# Fitting an antibody to a MIP18 family-like domain

The starting design is an antibody Fv that sits against a MIP18 family-like domain-containing protein from Thermoprotei, touching it with loops from both chains.

Target sequence: MDGKEKEELKKKIIAVLETIADPEIGIDVYNLGMIYGIDIIDEKHVKIKMTLTTPFCPLANMLPMMVVDELKRKLGIEADIEIVMEPPWTPLMMTEKGRRIFKERYGYDIVEEYKKAQQG

Starting design: VH: EVQLVQSGAEVKKPGSSVKVSCKASGGTFSFFVISWVRQAPGQGLEWMGGINSLFGTTNYAQKFQGRVTITADESTSTAYMELSSLRSEDTAVYYCARDALFRPKKDDEWLSWGQGTLVTVSS VL: NFMLTQPHSVSESPGKTVTISCTRSSGSIKYQLIYWYQQRPGSAPTTVIYRNYFRASGVPDRFSGSIDSSSNSASLTISGLKTEDEADYYCQSDGDSPVEWVFGGGTKLTVL

Computed backbone of the complex, before any changes:
Amino acid sequence: MDGKEKEELKKKIIAVLETIADPEIGIDVYNLGMIYGIDIIDEKHVKIKMTLTTPFCPLANMLPMMVVDELKRKLGIEADIEIVMEPPWTPLMMTEKGRRIFKERYGYDIVEEYKKAQQG
Amino acid sequence: EVQLVQSGAEVKKPGSSVKVSCKASGGTFSFFVISWVRQAPGQGLEWMGGINSLFGTTNYAQKFQGRVTITADESTSTAYMELSSLRSEDTAVYYCARDALFRPKKDDEWLSWGQGTLVTVSS
Amino acid sequence: NFMLTQPHSVSESPGKTVTISCTRSSGSIKYQLIYWYQQRPGSAPTTVIYRNYFRASGVPDRFSGSIDSSSNSASLTISGLKTEDEADYYCQSDGDSPVEWVFGGGTKLTVL
């Protein structure tokens, strides 16, 4: 698999991840910053580093299975999920898109509030 | 630097109510869940309920549903647990615990316990 | 809706190693954050292990936490056992509902 093919596949993987939302926050796992890495092994096999250290997900233990199932269903990919406990998730890990979605849904900027708490 | 200081011991009659306070110092109050846990004499730890001030979520153990009310006052960094219709079986030490929602500034701030409040229910 | 099951008691001699188990009755423990608390008689609980593996501040390195997905259990291991380790030990995880906690039944450790 050449580098251009890997990048195109990675974009498709990200698009699938953007359909999988944390139901408590209502932001997808990619833009929430739960995906710490995507390693394409070959056309049908990927490794995904994922954290479950978000504060509010009663479905957190189900999210890895949802990722595996959706990647298989939509792309025919076998995903191996590596759960990483470090570093623990913080609001600083959100993408700019995730930060904007949060602000639109909840009416405040959780990233700025967290930065203030860390500076005190 | 994280401290949870609870109100003092109480002696109550059956049928009355008790309200225990838990003042949390250190950190940002809304970035923690406050849980209430009790322990009857010679028994294990029993979760009663908790409050998440960030999203305004409260939840109670089914055993206490309808008798327990958990509230918080962010301006004073204080959580409260009120248990009504007290019975002798409610004699216990009542603890608050503080659980961080996000990685705290210091790692020892992840989870902290209050000192406990003895509530004795006797006729 | 699940339980965390601990042995009621364990005992071992000073200098030896003891392991206290915490078995989840349904659903996978693999994605859970397990805490371990120590409670001496007449005292509040104190955190020994946070987030499966990490020792709380001031906890000796002879205490360690582990997860075994195949047995669906967490474990607290205390090596080089000392008489001061005699206490009750509880495991705890998040429950299925928001803000919910679930405790194990507790284990009385006796050092003989």
């Amino acid at each position: 698999m050449d580098g251009k093919e890997k990048e195109e596949l990675k974009k498709k993987i990200i698009a699938v991840l953007e359909t999988i939302a944390d139901p408590e926050i209502g932001i997808d796992v990619y833009n929430l910053g739960m995906i710490y890495g995507i390693d394409i092994i070959d056309e049908k096999h990927v490794k995904i580093k994922m954290t479950l250290t978000t504060p509010f997900c009663p479905l957190a233990n189900m999210l890895p299975m949802m990722v595996v199932d959706e990647l298989k269903r939509k792309l025919g990919i076998e995903a191996d999920i590596e759960i990483v406990m470090e570093p623990p998730w913080t609001p600083l890990m959100m993408t700019e898109k995730g930060r904007r979605i949060f602000k639109e849904r909840y009416g405040y900027d959780i990233v700025e509030e967290y930065k203030k708490a860390q500076q005190g | 630097e994280v401290q949870l200081v609870q109100s003092g011991a109480e002696v109550k009659k059956p049928g009355s109510s008790v309200k225990v306070s838990c003042k949390a110092s250190g950190g940002t109050f809304s970035f923690f869940v406050i849980s209430w846990v009790r322990q009857a004499p010679g028994q294990g730890l029993e979760w009663m309920g908790g409050i998440n001030s960030l999203f305004g979520t409260t939840n109670y153990a089914q055993k206490f549903q309808g008798r327990v009310t958990i509230t918080a006052d962010e301006s004073t960094s204080t959580a409260y647990m009120e248990l009504s219709s007290l019975r002798s079986e409610d004699t216990a030490v009542y603890y608050c615990a503080r659980d961080a929602l996000f990685r705290p500034k210091k790692d020892d701030e992840w989870l902290s316990w209050g000192q406990g409040t003895l509530v004795t229910v006797s006729s | 809706n699940f339980m965390l099951t601990q042995p009621h008691s364990v005992s071992e001699s000073p200098g030896k190693t003891v392991t206290i188990s915490c078995t989840r009755s349904s659903g996978s423990i693999k994605y859970q954050l397990i805490y371990w608390y120590q409670q001496r008689p007449g005292s509040a609980p104190t955190t020994v292990i946070y987030r499966n593996y990490f020792r709380a501040s001031g906890v000796p390195d002879r205490f360690s936490g582990s997860i075994d997905s195949s047995s669906n259990s967490a474990s607290l291991t205390i090596s080089g056992l000392k008489t001061e380790d005699e206490a009750d030990y509880y495991c705890q995880s998040d429950g299925d509902s928001p803000v919910e906690w679930v405790f194990g039944g507790g284990t009385k450790l006796t050092v003989l």

All structures and binding effects here are computed, and none has been measured. Antibody residues carry H: for the heavy chain or L: for the light chain and are numbered sequentially along each. Residues without a prefix belong to the target.

In CDR-H3, H:Phe102 nestles among Pro55, Trp89, Pro91, Ile110 and Tyr114. H:Phe31 lies along the helix bearing Tyr114, while H:Leu54 and H:Phe55 meet Phe56. The light chain covers a patch that includes Leu52, Ile83 and Met85. Each trial alters the best design so far, called the parent, and is compared with it.

## Trial 1

What happens on changing H:phenylalanine 102 to tryptophan? The original ring touches Pro55, Trp89, Pro91, Ile110 and Tyr114.

Result: The modelled interaction gets weaker, and the parent stays. Tryptophan keeps Pro91, Ile110 and Tyr114 but loses Pro55 and Trp89. The antibody shifts, making some contacts elsewhere while H:Phe31 leaves Tyr114 and Ala117. The larger ring probably cannot fit without displacing its neighbours.

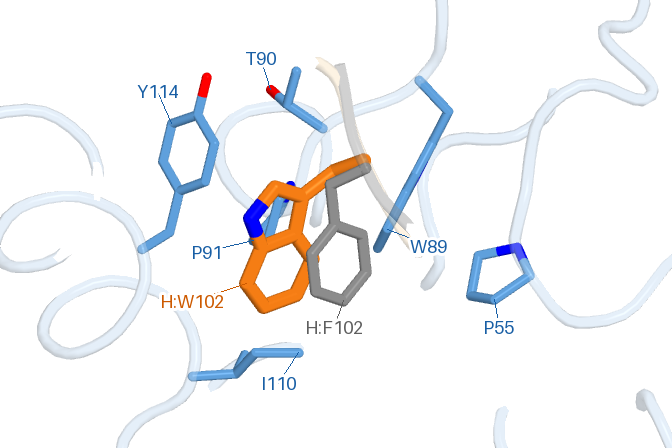
H:Phe102 to tryptophan among Pro55, Trp89, Pro91 and Tyr114, with the old side chain gray, the new one orange and target residues blue. These views use one predicted model apiece and draw its polar contacts as dashes; the text goes by what most predictions agree on, which may be fewer bonds.

## Trial 2

What comes of changing H:phenylalanine 31 to tyrosine and H:leucine 54 to phenylalanine? The first rests on Glu113, Tyr114 and Ala117, the second on Phe56.

Result: The design ranks far lower and is dropped. It has no reliably predicted placement, so contacts cannot explain the loss. Both changes add bulk, and crowding at either site is plausible.

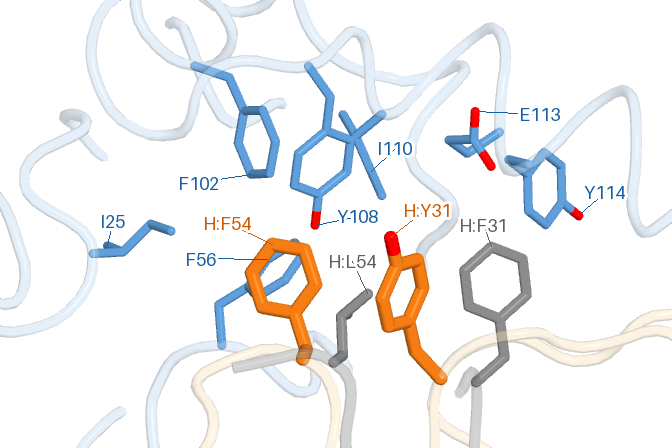
H:Phe31 to tyrosine and H:Leu54 to phenylalanine, with Phe56, Tyr108, Glu113 and Tyr114.

## Trial 3

How does the design respond to changing H:serine 53 to leucine, H:phenylalanine 55 to leucine and H:arginine 103 to glutamine? The serine has no lasting contact, and the phenylalanine meets Phe56. The arginine leans on Pro88 while its backbone hydrogen-bonds to Tyr114.

Result: It ranks about level with the parent, which is kept. H:Leu53 finds no partner, and H:Leu55 touches Phe56 and Tyr106. H:Gln103 keeps Pro88 without the Tyr114 bond, while the H:Leu54 backbone gains a bond to Tyr108. Gains and losses may cancel.

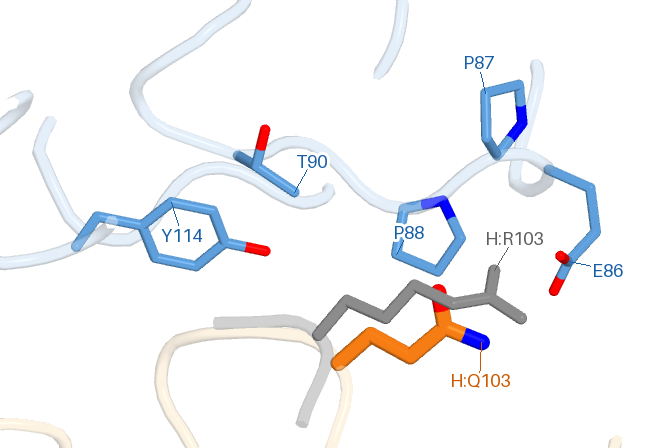
H:Arg103 to glutamine beside Glu86, Pro88 and Tyr114.

## Trial 4

What follows from changing H:phenylalanine 102 to isoleucine and L:arginine 51 to isoleucine? The ring occupies the pocket around Trp89 and Pro91, and the arginine lies against Thr53 and Pro88.

Result: This is expected to be a much weaker binder, and it is set aside. Its position on the target is uncertain. Losing a flat aromatic surface, a long polar side chain or both could be responsible.

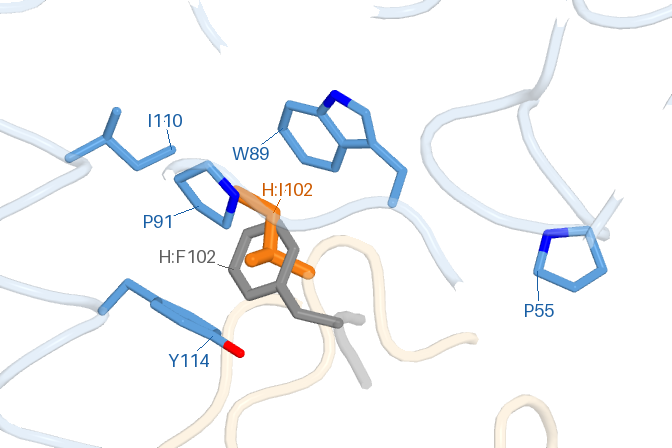
H:Phe102 to isoleucine with Pro55, Trp89, Pro91 and Tyr114.

## Trial 5

What is the effect of changing H:asparagine 52 to tyrosine, H:arginine 103 to tryptophan and L:asparagine 52 to glutamate? Neither asparagine consistently touches the target, while the arginine contacts Pro88 and Tyr114.

Result: The modelled interaction gets far weaker, so the parent remains. No dependable arrangement emerges to show why. The large rings may crowd the interface, or the new negative charge may be unwelcome.

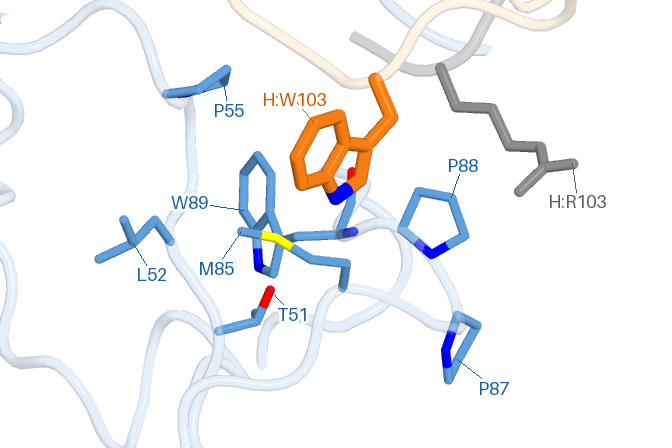
H:Arg103 to tryptophan with Pro55, Met85, Pro88 and Trp89.

## Trial 6

How about changing H:threonine 28 to valine and H:phenylalanine 102 to tyrosine? The threonine grazes Ala117, and the phenylalanine sits in its largely nonpolar pocket.

Result: The pair ranks far lower and is discarded, with no trustworthy binding geometry. Burying tyrosine's hydroxyl without a partner could be costly, though the valine's share is unknown.

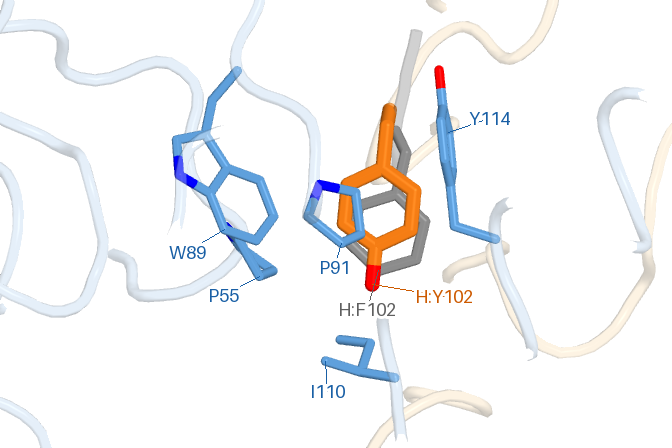
H:Phe102 to tyrosine with Pro55, Trp89, Pro91 and Ile110.

## Trial 7

What does changing H:arginine 103 to glutamine do alone? The arginine rests on Pro88, with its backbone bonded to Tyr114.

Result: The modelled interaction gets stronger, and this design becomes the parent. Glutamine makes the same contacts, so they do not explain the gain. A neutral side chain may be cheaper to bury than a charge with no salt bridge to the target. The accompanying changes in trial 3 apparently masked this benefit.

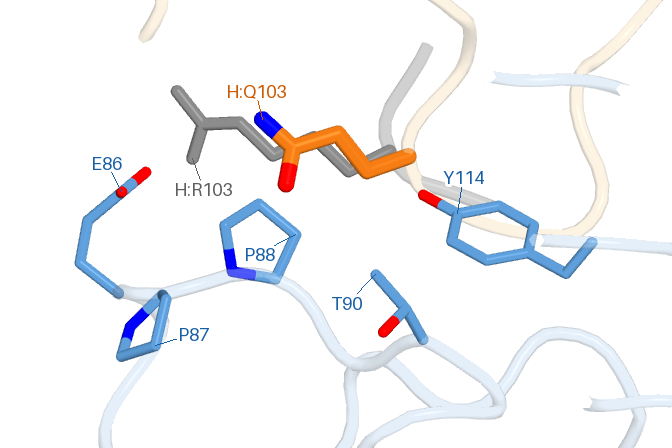
H:Arg103 to glutamine near Pro88, Thr90 and Tyr114.

## Trial 8

What happens next door on changing H:proline 104 to glutamine? The proline only brushes Gln118.

Result: The variant is expected to be a weaker binder and is not kept. Its backbone now hydrogen-bonds to Gln118, but H:Phe31 loses Ala117. The new bond may not repay the loss of proline's rigidity when the replacement is long and flexible.

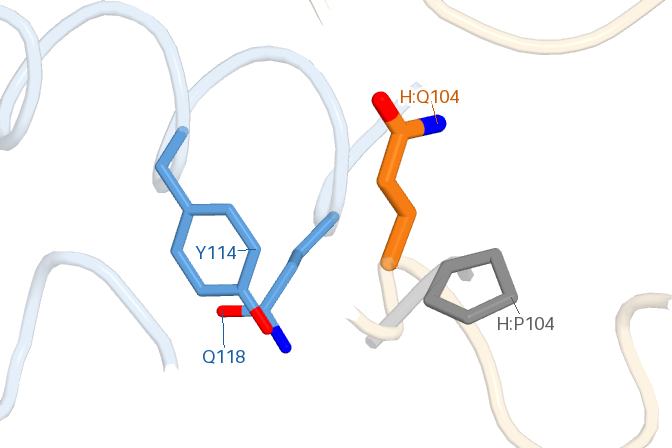
H:Pro104 to glutamine beside Tyr114 and Gln118.

## Trial 9

What comes of changing H:phenylalanine 55 to leucine, H:aspartate 99 to glutamate and H:proline 104 to valine? In this parent, the phenylalanine touches Ile25, Phe56, Tyr106 and the target's own Phe102. The aspartate has no regular partner, and the proline skims Gln118.

Result: The design ranks higher, and all three changes carry forward. H:Leu55 keeps Phe56 and Tyr106, while H:Glu99 makes no lasting contact. H:Val104 forms the backbone bond to Gln118 and also presses against Tyr114, Ala117 and Gln118. Glutamine lacked that packing, which makes compact, nonpolar valine a plausible contributor, although its effect is not isolated.

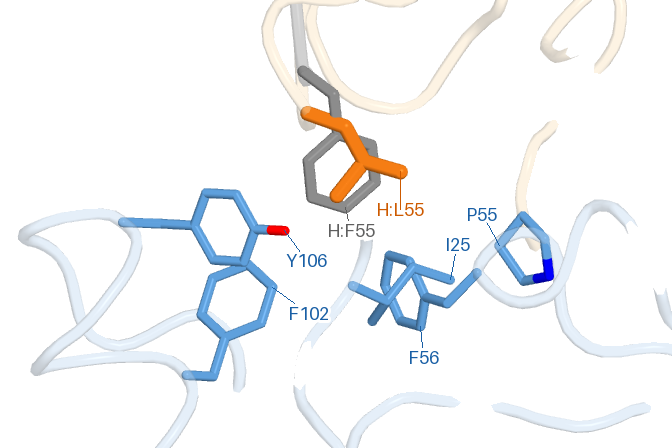
H:Phe55 to leucine among the target's Ile25, Phe56, Phe102 and Tyr106.

## Trial 10

Where does changing H:leucine 101 to histidine and L:phenylalanine 54 to tryptophan lead? The leucine sits on Pro55, and the phenylalanine on Met85 and Glu86.

Result: The modelled interaction is about as strong as before, and the parent stands. Histidine keeps Pro55. Tryptophan adds Pro88 and a hydrogen bond to Glu86, and L:Pro98 reaches Glu24. The cost of burying polar groups may offset these additions.

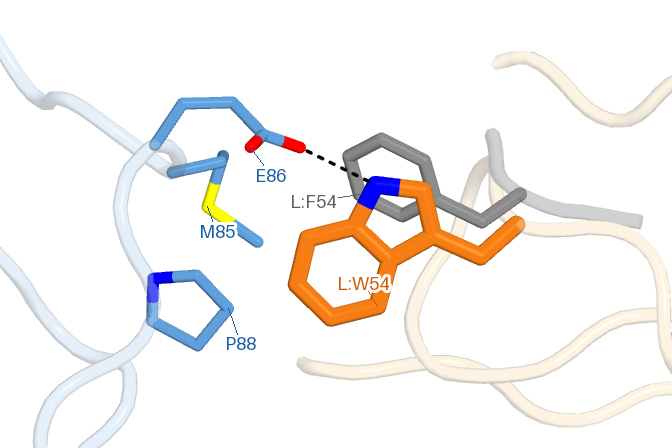
L:Phe54 to tryptophan with Met85, Glu86 and Pro88.

## Trial 11

What follows from changing H:serine 30 to arginine and L:serine 28 to lysine? Neither serine has a stable contact with the target.

Result: This is expected to be a stronger binder, and it becomes the parent. H:Arg30 forms a salt bridge with Glu113, and L:Lys28 lies against Met65. Elsewhere, H:Val33 and H:Glu99 reach Pro55 and H:Leu55 reaches Pro58, while some contacts lapse, including H:Phe102 with Ile110. The longer side chains probably help by engaging surface beyond serine's reach, but neither can be credited alone.

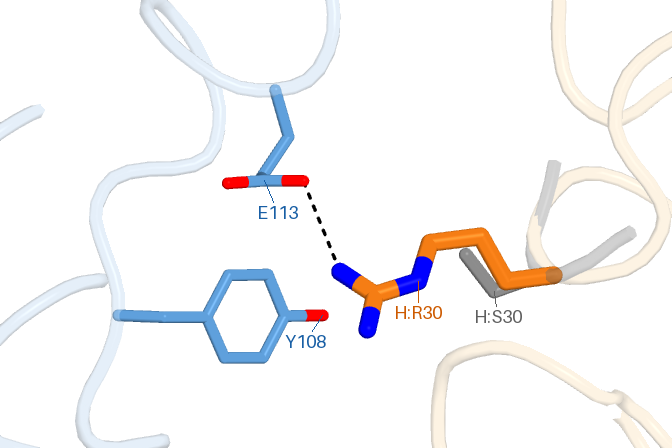
H:Ser30 to arginine with Tyr108 and Glu113.

## Trial 12

What is the effect of changing H:lysine 105 to leucine and L:serine 97 to tryptophan? The lysine lies against Gln118, and the serine just reaches Leu59.

Result: The design ranks lower, leaving the parent in place. Leucine keeps Gln118, and tryptophan covers Pro58 and Leu59. Other contacts appear too, but H:Leu55 loses Pro58, H:Phe102 loses Phe56, and L:Arg51 loses its hydrogen bond to the Thr54 backbone. The new packing seems to displace more useful interactions.

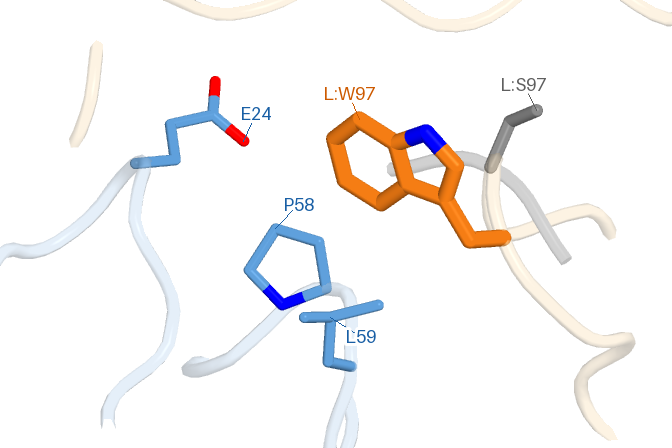
L:Ser97 to tryptophan near Glu24, Pro58 and Leu59.

## Trial 13

What does changing H:phenylalanine 31 to arginine do? The ring spans Ile110, Glu113, Tyr114 and Ala117.

Result: The modelled interaction gets far weaker, and the change is dropped. Arginine finds no stable partner, even with Glu113 in the vicinity. Contacts with Pro55, Phe56 and Pro58 also slip, while others form at Glu24 and Pro88. This face of the helix probably needs nonpolar cover.

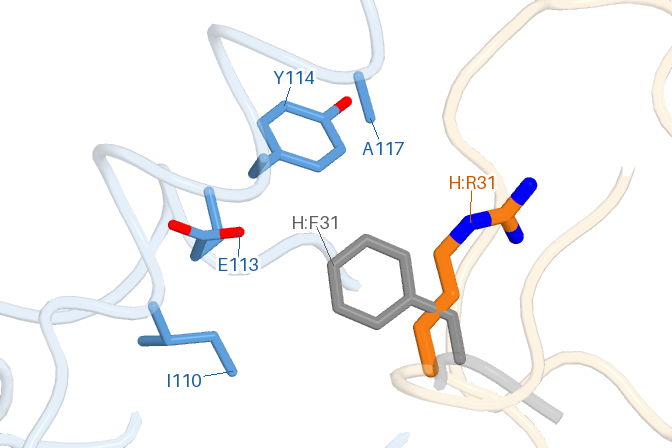
H:Phe31 to arginine with Ile110, Glu113, Tyr114 and Ala117.

## Trial 14

How does the design respond to changing H:valine 33 to alanine, L:lysine 30 to arginine and L:proline 98 to threonine? The valine touches Pro55, the lysine grazes Ile81 and Ile83, and the proline rests on Glu24, Pro58 and Leu59.

Result: It ranks lower, and the parent is retained. L:Arg30 hydrogen-bonds to the Ile81 backbone, but H:Ala33 loses Pro55 and L:Thr98 only brushes Pro58. Lost packing along this target loop likely outweighs the new bond.

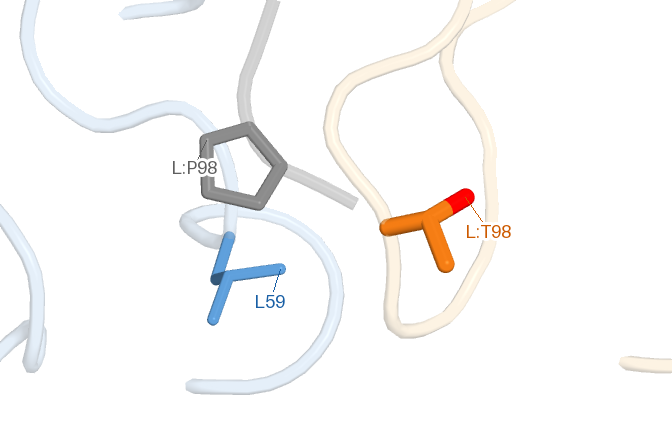
L:Pro98 to threonine near Leu59, with the old binder laid onto the new pose.

## The best design

The design from trial 11 is the best overall and ranks far higher than the start. It carries H:Arg30, H:Leu55, H:Glu99, H:Gln103, H:Val104 and L:Lys28, and its interface is predicted with confidence.

Final design: VH: EVQLVQSGAEVKKPGSSVKVSCKASGGTFRFFVISWVRQAPGQGLEWMGGINSLLGTTNYAQKFQGRVTITADESTSTAYMELSSLRSEDTAVYYCAREALFQVKKDDEWLSWGQGTLVTVSS VL: NFMLTQPHSVSESPGKTVTISCTRSSGKIKYQLIYWYQQRPGSAPTTVIYRNYFRASGVPDRFSGSIDSSSNSASLTISGLKTEDEADYYCQSDGDSPVEWVFGGGTKLTVL

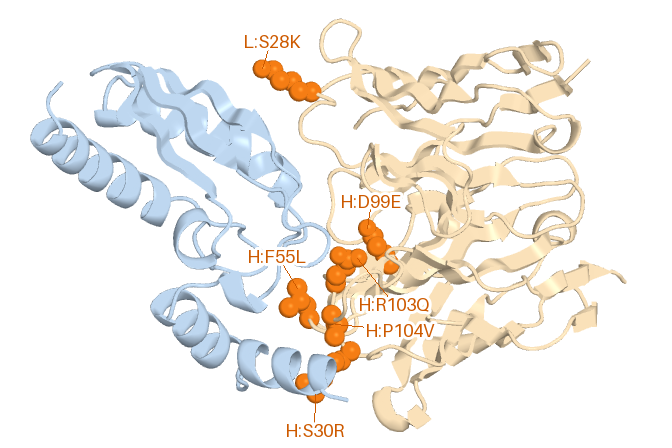
The whole final complex, with the target pale blue, the binder pale orange and side chains that differ from the start as orange spheres.

## What this target wants

The predictions favor phenylalanine at two anchoring positions: H:Phe31 on the helix around Tyr114, and H:Phe102 among Phe56, Trp89, Pro91 and Tyr114. Around them, they favor modest nonpolar side chains, with H:Val33, H:Leu54, H:Leu55 and L:Pro98 along the loop from Pro55 to Leu59, and H:Val104 against the helix.

Neutral glutamine is preferred to arginine at H:103. Long, positively charged H:Arg30 and L:Lys28 are favored as a pair, reaching Glu113 and Met65. The best design also keeps L:Arg51 bonded to the target backbone and an aromatic ring at L:54 over Met85 and Glu86.

The clearest things to avoid are arginine at H:31 and tryptophan at H:102, along with glutamine at H:104. Isoleucine and tyrosine at H:102 also look risky, though they appear only in combinations. Extra contacts alone do not ensure stronger predicted binding, especially when they disturb existing packing on the Pro55 loop or the Tyr114 helix.